The chemical problem at this site on a ketosteroid isomerase-like protein from Roseibium is how to cover a sheet of mixed character. Its strands expose aliphatic and aromatic side chains alongside charged and polar ones, and a binder must bury the former while leaving the latter with partners or water.

The target's sequence is MEAIDELSEVREVMNTWLAAFETHDLDALMRVYHAECVYANAQSPLMQGVSEIRPWFATAFEMLDGSMMFQEEGHVITGEIAILYGKYCLKKSKGPAGTDDAGRVALVMKKDPNGAWRIVFDMDNTPPDAAPADFNKSEI

The starting binder, a 68-residue minibinder that lays two helices across the sheet, is MSYDLSEEELDEEFNEQLAERLEKLSELFDDFDDNKISKEEYKKGIQELAREFWELMEYFWKERAKRR

Folding the sequences together gives this model.
């Protein structure tokens, strides 16, 4: 019973993130992050703190409209820290057809003293083995 | 041959290496939150850990792809 309850809490952080992104709810999205979180993207300089991450997502919401999807490939939970990792795909509703973004993401989360899990480290890249087609397996 | 590792054995190795880096990250975060290190020291440590996580993820995704 022990690891399953914590895993459900960690997965709920991802679910909350996805829901906030879908609705462009920037305040809800930022509440999933720790104030001193770090965001690492292969194509960009490291961003530190909600103060740097918030404007980045605000710009993304103005430029993009779509659904973020996540396929969990694994997790590690040890003590009050966890990582959840897998593939992502942004299914865009704006822009030319076939411009969906796909890649790999890892979210590191730390349980704070009140029992809430928050993202302290968010990293993504676009390795060649992750593509939007990986998310087109659901069919008719 | 190195390709003889089962998917389960590969995942176990990956998870062990992730756990080591998670411990380092947890210590770095706690030290910064407790004012034991400067913001500059924290940023440098985070950059180094980010590179380590990236290299680890790319290595294991490549190794998993070989098992297909």
């Amino acid at each position: 019973m022990e690891a399953i309850d914590e895993l459900s809490e960690v997965r709920e952080v991802m679910n909350t993130w996805l829901a906030a992104f879908e609705t462009h709810d920037l305040d809800a999205l930022m509440r999933v992050y720790h104030a001193e979180c770090v965001y690492a993207n292969a194509q960009s300089p490291l961003m530190q703190g909600v103060s740097e991450i918030r404007p980045w997502f605000a710009t993304a919401f103005e430029m993009l409209d779509g659904s973020m999807m996540f396929q969990e490939e694994g997790h590690v939970i040890t003590g009050e820290i966890a990582i959840l990792y897998g593939k992502y795909c942004l299914k865009k509703s704006k822009g030319p057809a076939g411009t969906d973004d796909a890649g790999r993401v890892a979210l590191v989360m730390k349980k704070d003293p009140n029992g809430a899990w928050r993202i302290v480290f968010d990293m993504d890249n676009t390795p060649p083995d992750a593509a939007p087609a990986d998310f087109n397996k659901s069919e008719i | 041959m190195s390709y003889d590792l089962s998917e389960e054995e590969l995942d176990e190795e990956f998870n062990e290496q992730l756990a080591e880096r998670l411990e380092k990250l947890s210590e770095l975060f706690d030290d910064f939150d407790d004012n034991k290190i400067s913001k500059e020291e924290y940023k440098k440590g985070i950059q180094e850990l980010a590179r380590e996580f990236w290299e680890l993820m790319e290595y294991f995704w490549k190794e998993r792809a070989k098992r297909r």

All structures and binding effects described here come from computation and are not experimental observations. Each mutant is compared with the parent, the best design up to that point.

The L18I/S26F mutant is predicted to bind less tightly than the parent. In the first helix, L18 lies against target V76, I83 and Y85, while S26 grazes target I81 and K110. The mutant has no reliable modelled placement, so neither the new branching nor the added ring can be singled out.

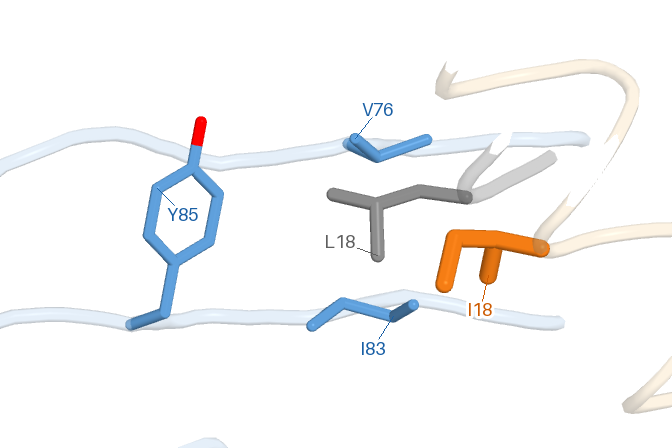
L18I beside target V76, I83 and Y85, with the old side chain gray, the new one orange and target residues blue. Throughout, dashed lines are the polar contacts of just the one model drawn; only those that persist from model to model count as bonds in the text.

Consider L22T/W54I, which worsens predicted binding. L22 rests on the target's hydrophobic patch of V76, I81, A82, I83 and V108, and W54, in the second helix, covers target A42, M123, D124 and N125. Both replacements remove nonpolar surface, a plausible cost, but the complex is too uncertain to show new contacts.

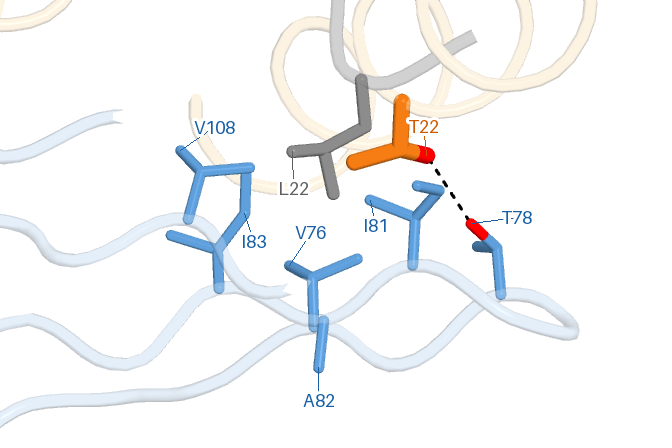
L22T with target V76, T78, I81, A82, I83 and V108.

Relative to the parent, I46M raises computed affinity greatly. In the second helix, isoleucine touches only target V38, whereas methionine also reaches F121. The longer, unbranched chain probably bridges the two more easily. Target Q48 meanwhile exchanges binder K43 for Y42, and this mutant becomes the parent.

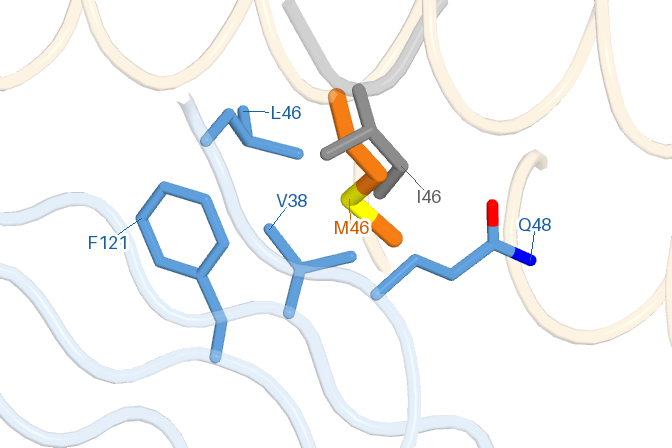
I46M with target V38, L46, Q48 and F121.

For F53W, predicted affinity is compromised. Tryptophan keeps the phenylalanine's contacts with target I83, F121 and M123 and adds V108, while binder F29 gains target E36. These additions do not explain the loss, though the larger ring may fit awkwardly.

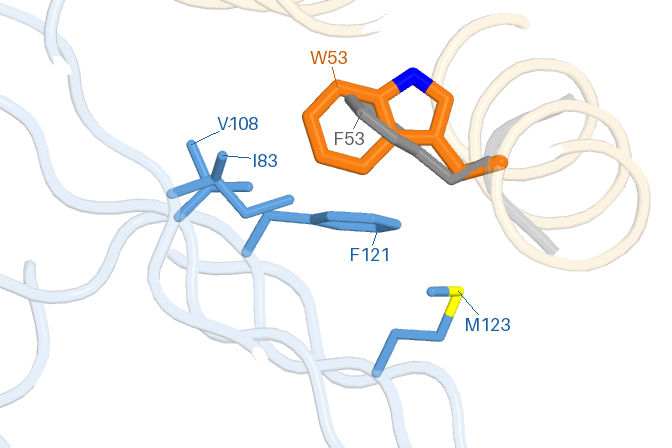
F53W with target I83, V108, F121 and M123.

The computed affinity of D30P trails the parent's by a wide margin. D30, in the first helix, forms a salt bridge with target K110, whereas proline finds no lasting partner. The hydrogen bond from binder S26 to K110 also disappears, along with some packing by L22 and L25. Losing the charge is a likely cause, perhaps compounded by proline's strain on the helix.

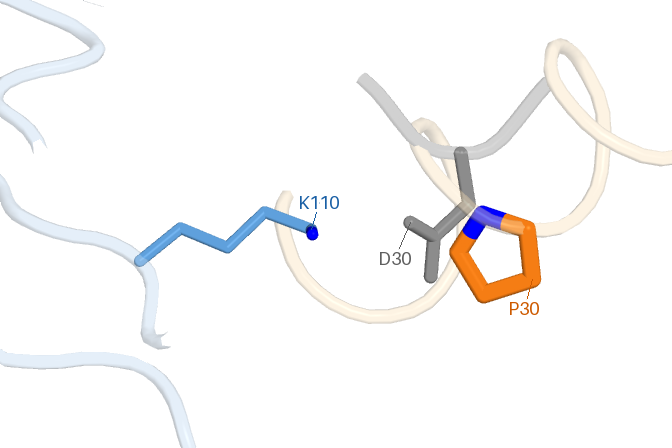
D30P with target K110.

W54L is likely a far looser binder than the parent, according to the model. Tryptophan here spans target R104, M123, D124, N125 and P127, but leucine only brushes M123 and D124. It apparently gives up broad coverage without offering a polar bond in exchange, and binder S26 also loses its target contacts.

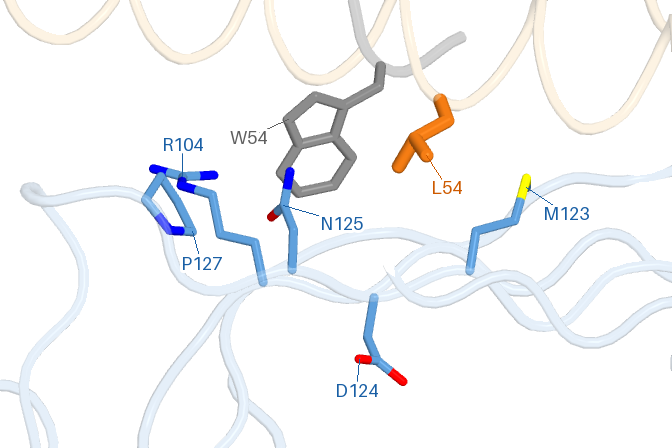
W54L with target R104, M123, D124, N125 and P127.

The L22W mutant is expected to bind much less tightly than the parent. Leucine sits closely among target V76, T78, I81, A82, I83 and V108, and with tryptophan no dependable arrangement emerges. The patch seems to suit leucine's dimensions, leaving little room for an indole.

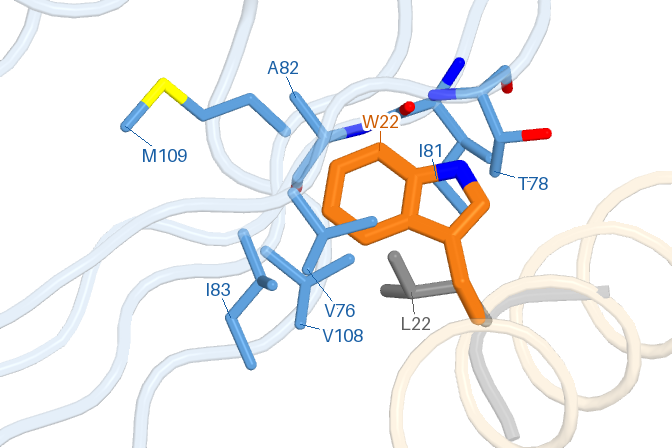
L22W, laid onto the parent's pose, with target V76, T78, I81, A82, I83, V108 and M109.

Next comes S26T, which sharply worsens modelled binding. Serine in this parent lies against target I81 and hydrogen-bonds to K110, while threonine scarcely meets either. The hydroxyl is conserved, so the extra methyl group may prevent it from taking up the same position.

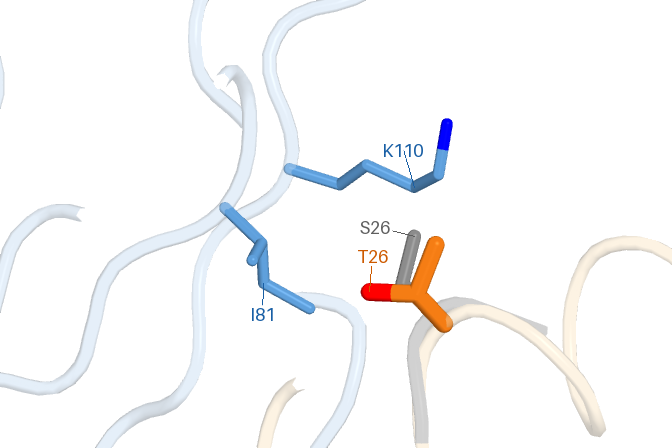
S26T with target I81 and K110.

Against the parent, W61F raises predicted affinity. Late in the second helix, tryptophan leans on target R104 alone, whereas phenylalanine also meets E73 and Y85. The smaller ring may settle more comfortably among them, although binder M57 loses target A106. The replacement joins I46M in the parent.

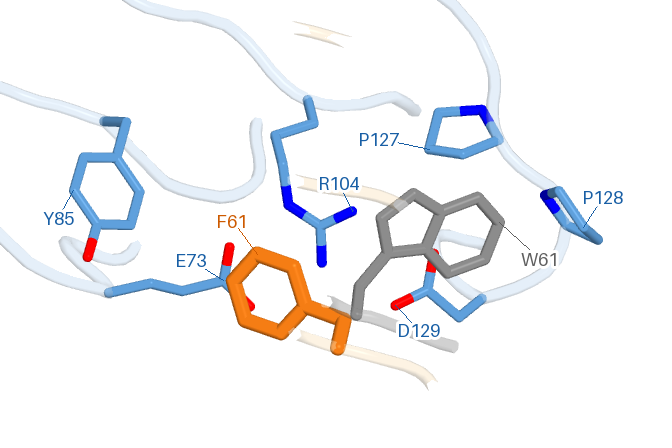
W61F with target E73, Y85, R104, P127, P128 and D129.

With W54Q/F61W, computed affinity is reduced. Glutamine trades the broad packing of W54 for a hydrogen bond to target N125, and binder N15 gains one to target Y85. The restored W61 now touches the same E73, Y85 and R104 as phenylalanine, so contacts alone do not distinguish the rings. Undoing W61F may contribute to the loss, but the glutamine's share is unresolved.

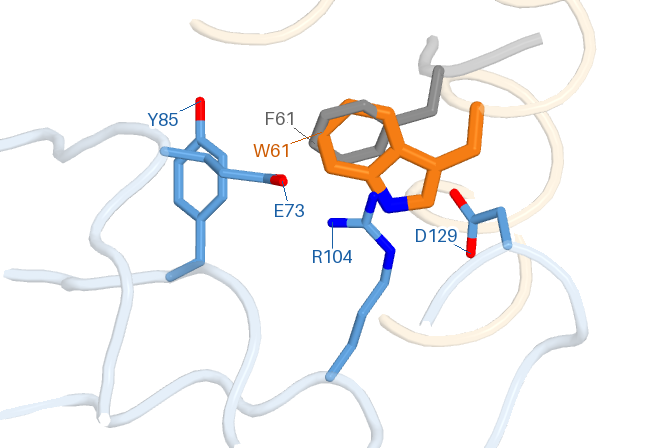
F61W with target E73, Y85, R104 and D129.

The affinity predicted for F14N falls below the parent's. F14, in the first helix, packs against target Y85, and asparagine substitutes a hydrogen bond to the same tyrosine. A bond that competes with water is probably poor compensation for contact between two aromatic rings.

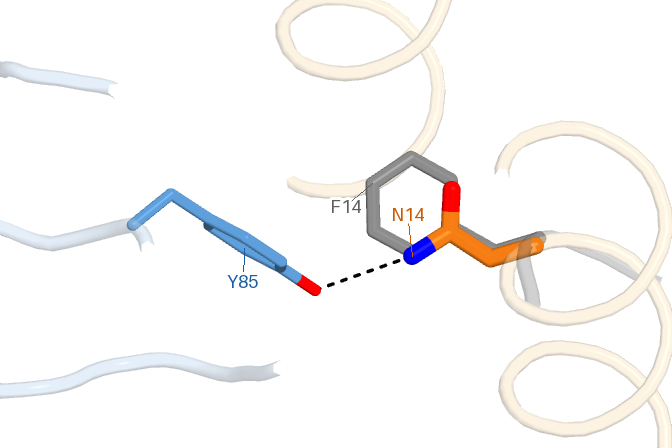
F14N with target Y85.

N15D is probably much looser than the parent in the modelled complex. Aspartate retains the asparagine's contact with target V76 and adds a hydrogen bond to Y85, while binder F32 loses target E36. The contacts hardly account for so large a decline; one possibility is the cost of shielding a charge from water beside valine.

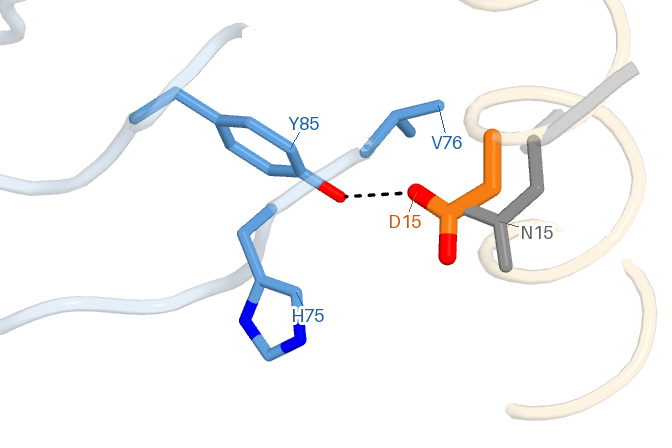
N15D with target H75, V76 and Y85.

The D30L mutant is predicted to bind far less tightly than the parent. Leucine makes no persistent contact, and target K110 again loses both its salt bridge and its hydrogen bond from binder S26. Since leucine is comfortable in helices, the shared result with proline points to the missing carboxylate.

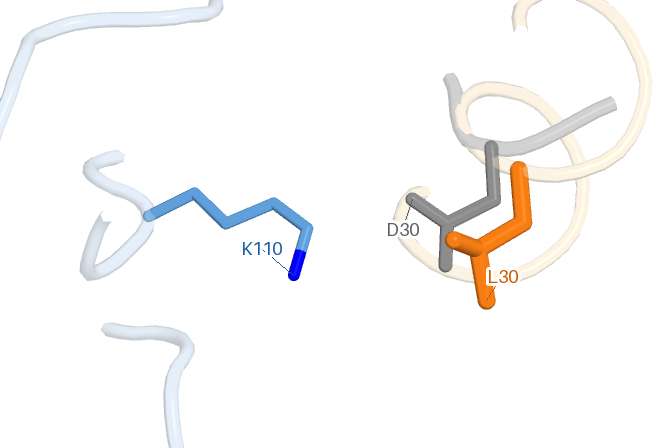
D30L with target K110.

Take L18A, which greatly weakens computed binding. Leucine covers target V76 and Y85 in this parent, while alanine only skims I83. The binder shifts, gaining contacts with target I81 and Y85, but its L22 and L25 leave target V108 and its S26 releases K110. L18 therefore appears to help seat the whole first helix.

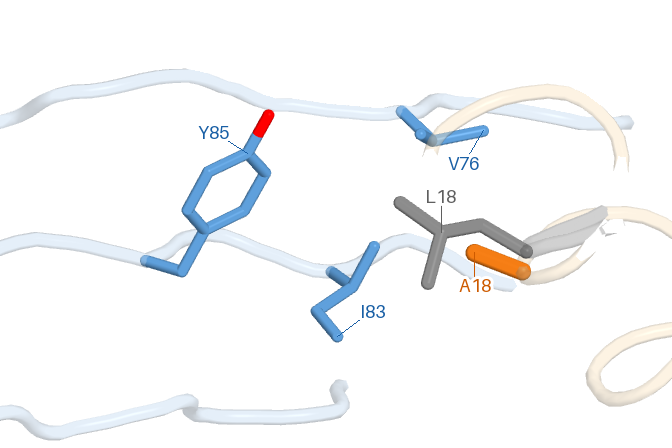
L18A with target V76, I83 and Y85.

Compared with the parent, F53V lowers predicted affinity. Valine retains target M123 but no longer reaches I83 or F121. With tryptophan also disfavored, this hollow seems matched to a ring of phenylalanine's size.

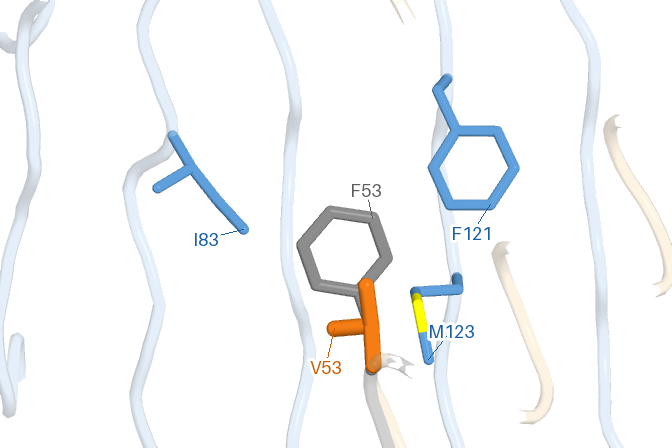
F53V with target I83, F121 and M123.

For L18M/Y42K, modelled affinity is severely compromised. Methionine moves from the leucine's partners, target V76 and Y85, to I83. Binder Y42, in the second helix, packs on target V38 and Q48 and hydrogen-bonds to the backbone of E36, and lysine exchanges all this for a salt bridge with E36. The first helix loses the same V108 and K110 contacts as with L18A, which hints at position 18, although either replacement could be costly.

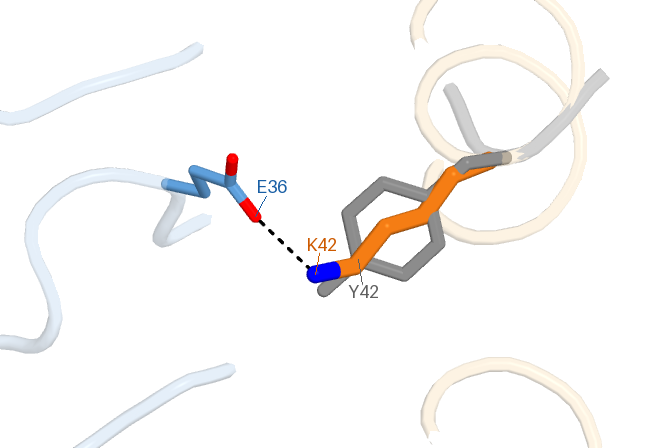
Y42K with target E36, the old binder laid onto the new pose.

The computed affinity of A50H/W54D exceeds the parent's. In the second helix, alanine touches only target F121, whereas histidine covers A40, F121 and M123. One turn along, aspartate gives up the tryptophan's packing and hydrogen-bonds to target N125, while binder M46 loses F121. Histidine may make up for the surrendered coverage, including that of M123, but neither replacement is tested alone. Both are kept.

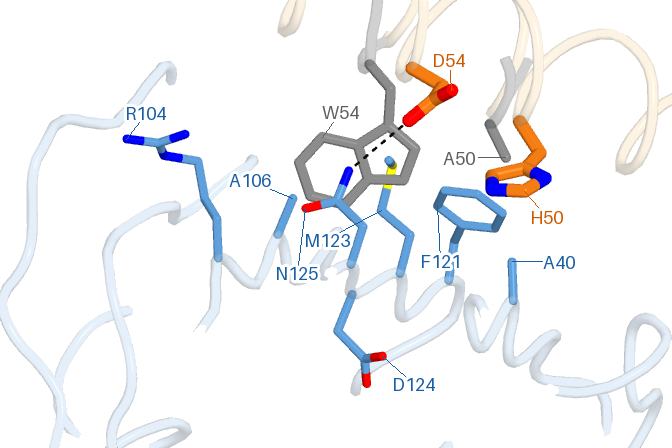
A50H/W54D with target A40, R104, A106, F121, M123, D124 and N125.

This mutant, carrying I46M/A50H/W54D/W61F, is the best design overall, with a confidently modelled interface and predicted binding far stronger than at the start. Its sequence is MSYDLSEEELDEEFNEQLAERLEKLSELFDDFDDNKISKEEYKKGMQELHREFDELMEYFFKERAKRR

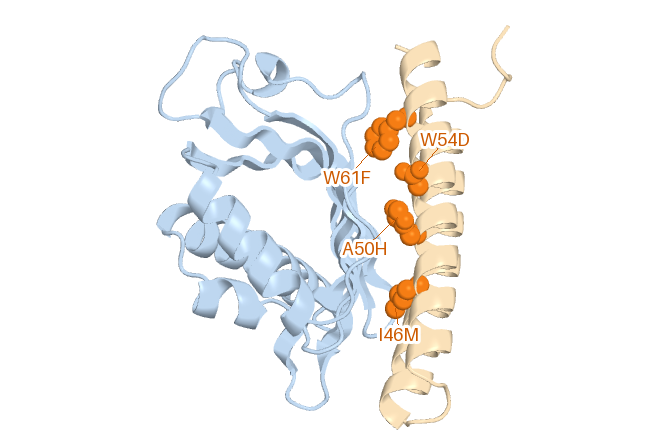
The final complex, with the target pale blue, the binder pale orange and side chains that differ from the start as orange spheres.

For this target, the predictions favor closely fitted nonpolar side chains over the sheet. On the binder's first helix, these are leucines at 18 and 22, over target V76, I83 and their neighbors, and phenylalanine at 14 against Y85. Neutral asparagine is preferred to aspartate at 15, and target K110 is best served by serine at 26 together with aspartate at 30.

On the second helix, they favor methionine at 46 over target V38, phenylalanine at 53 among I83, F121 and M123, and phenylalanine at 61 beside Y85 and R104. Tyrosine at 42 is worth retaining, though it is changed only in combination. Histidine at 50 and aspartate at 54 are supported as a pair; with alanine at 50, tryptophan at 54 fares much better than leucine. The changes to avoid are oversized rings at 22 and 53, truncation at 18 or 53, and anything that deprives target K110 of its partners. A new hydrogen bond or an extra contact does not by itself ensure tighter predicted binding.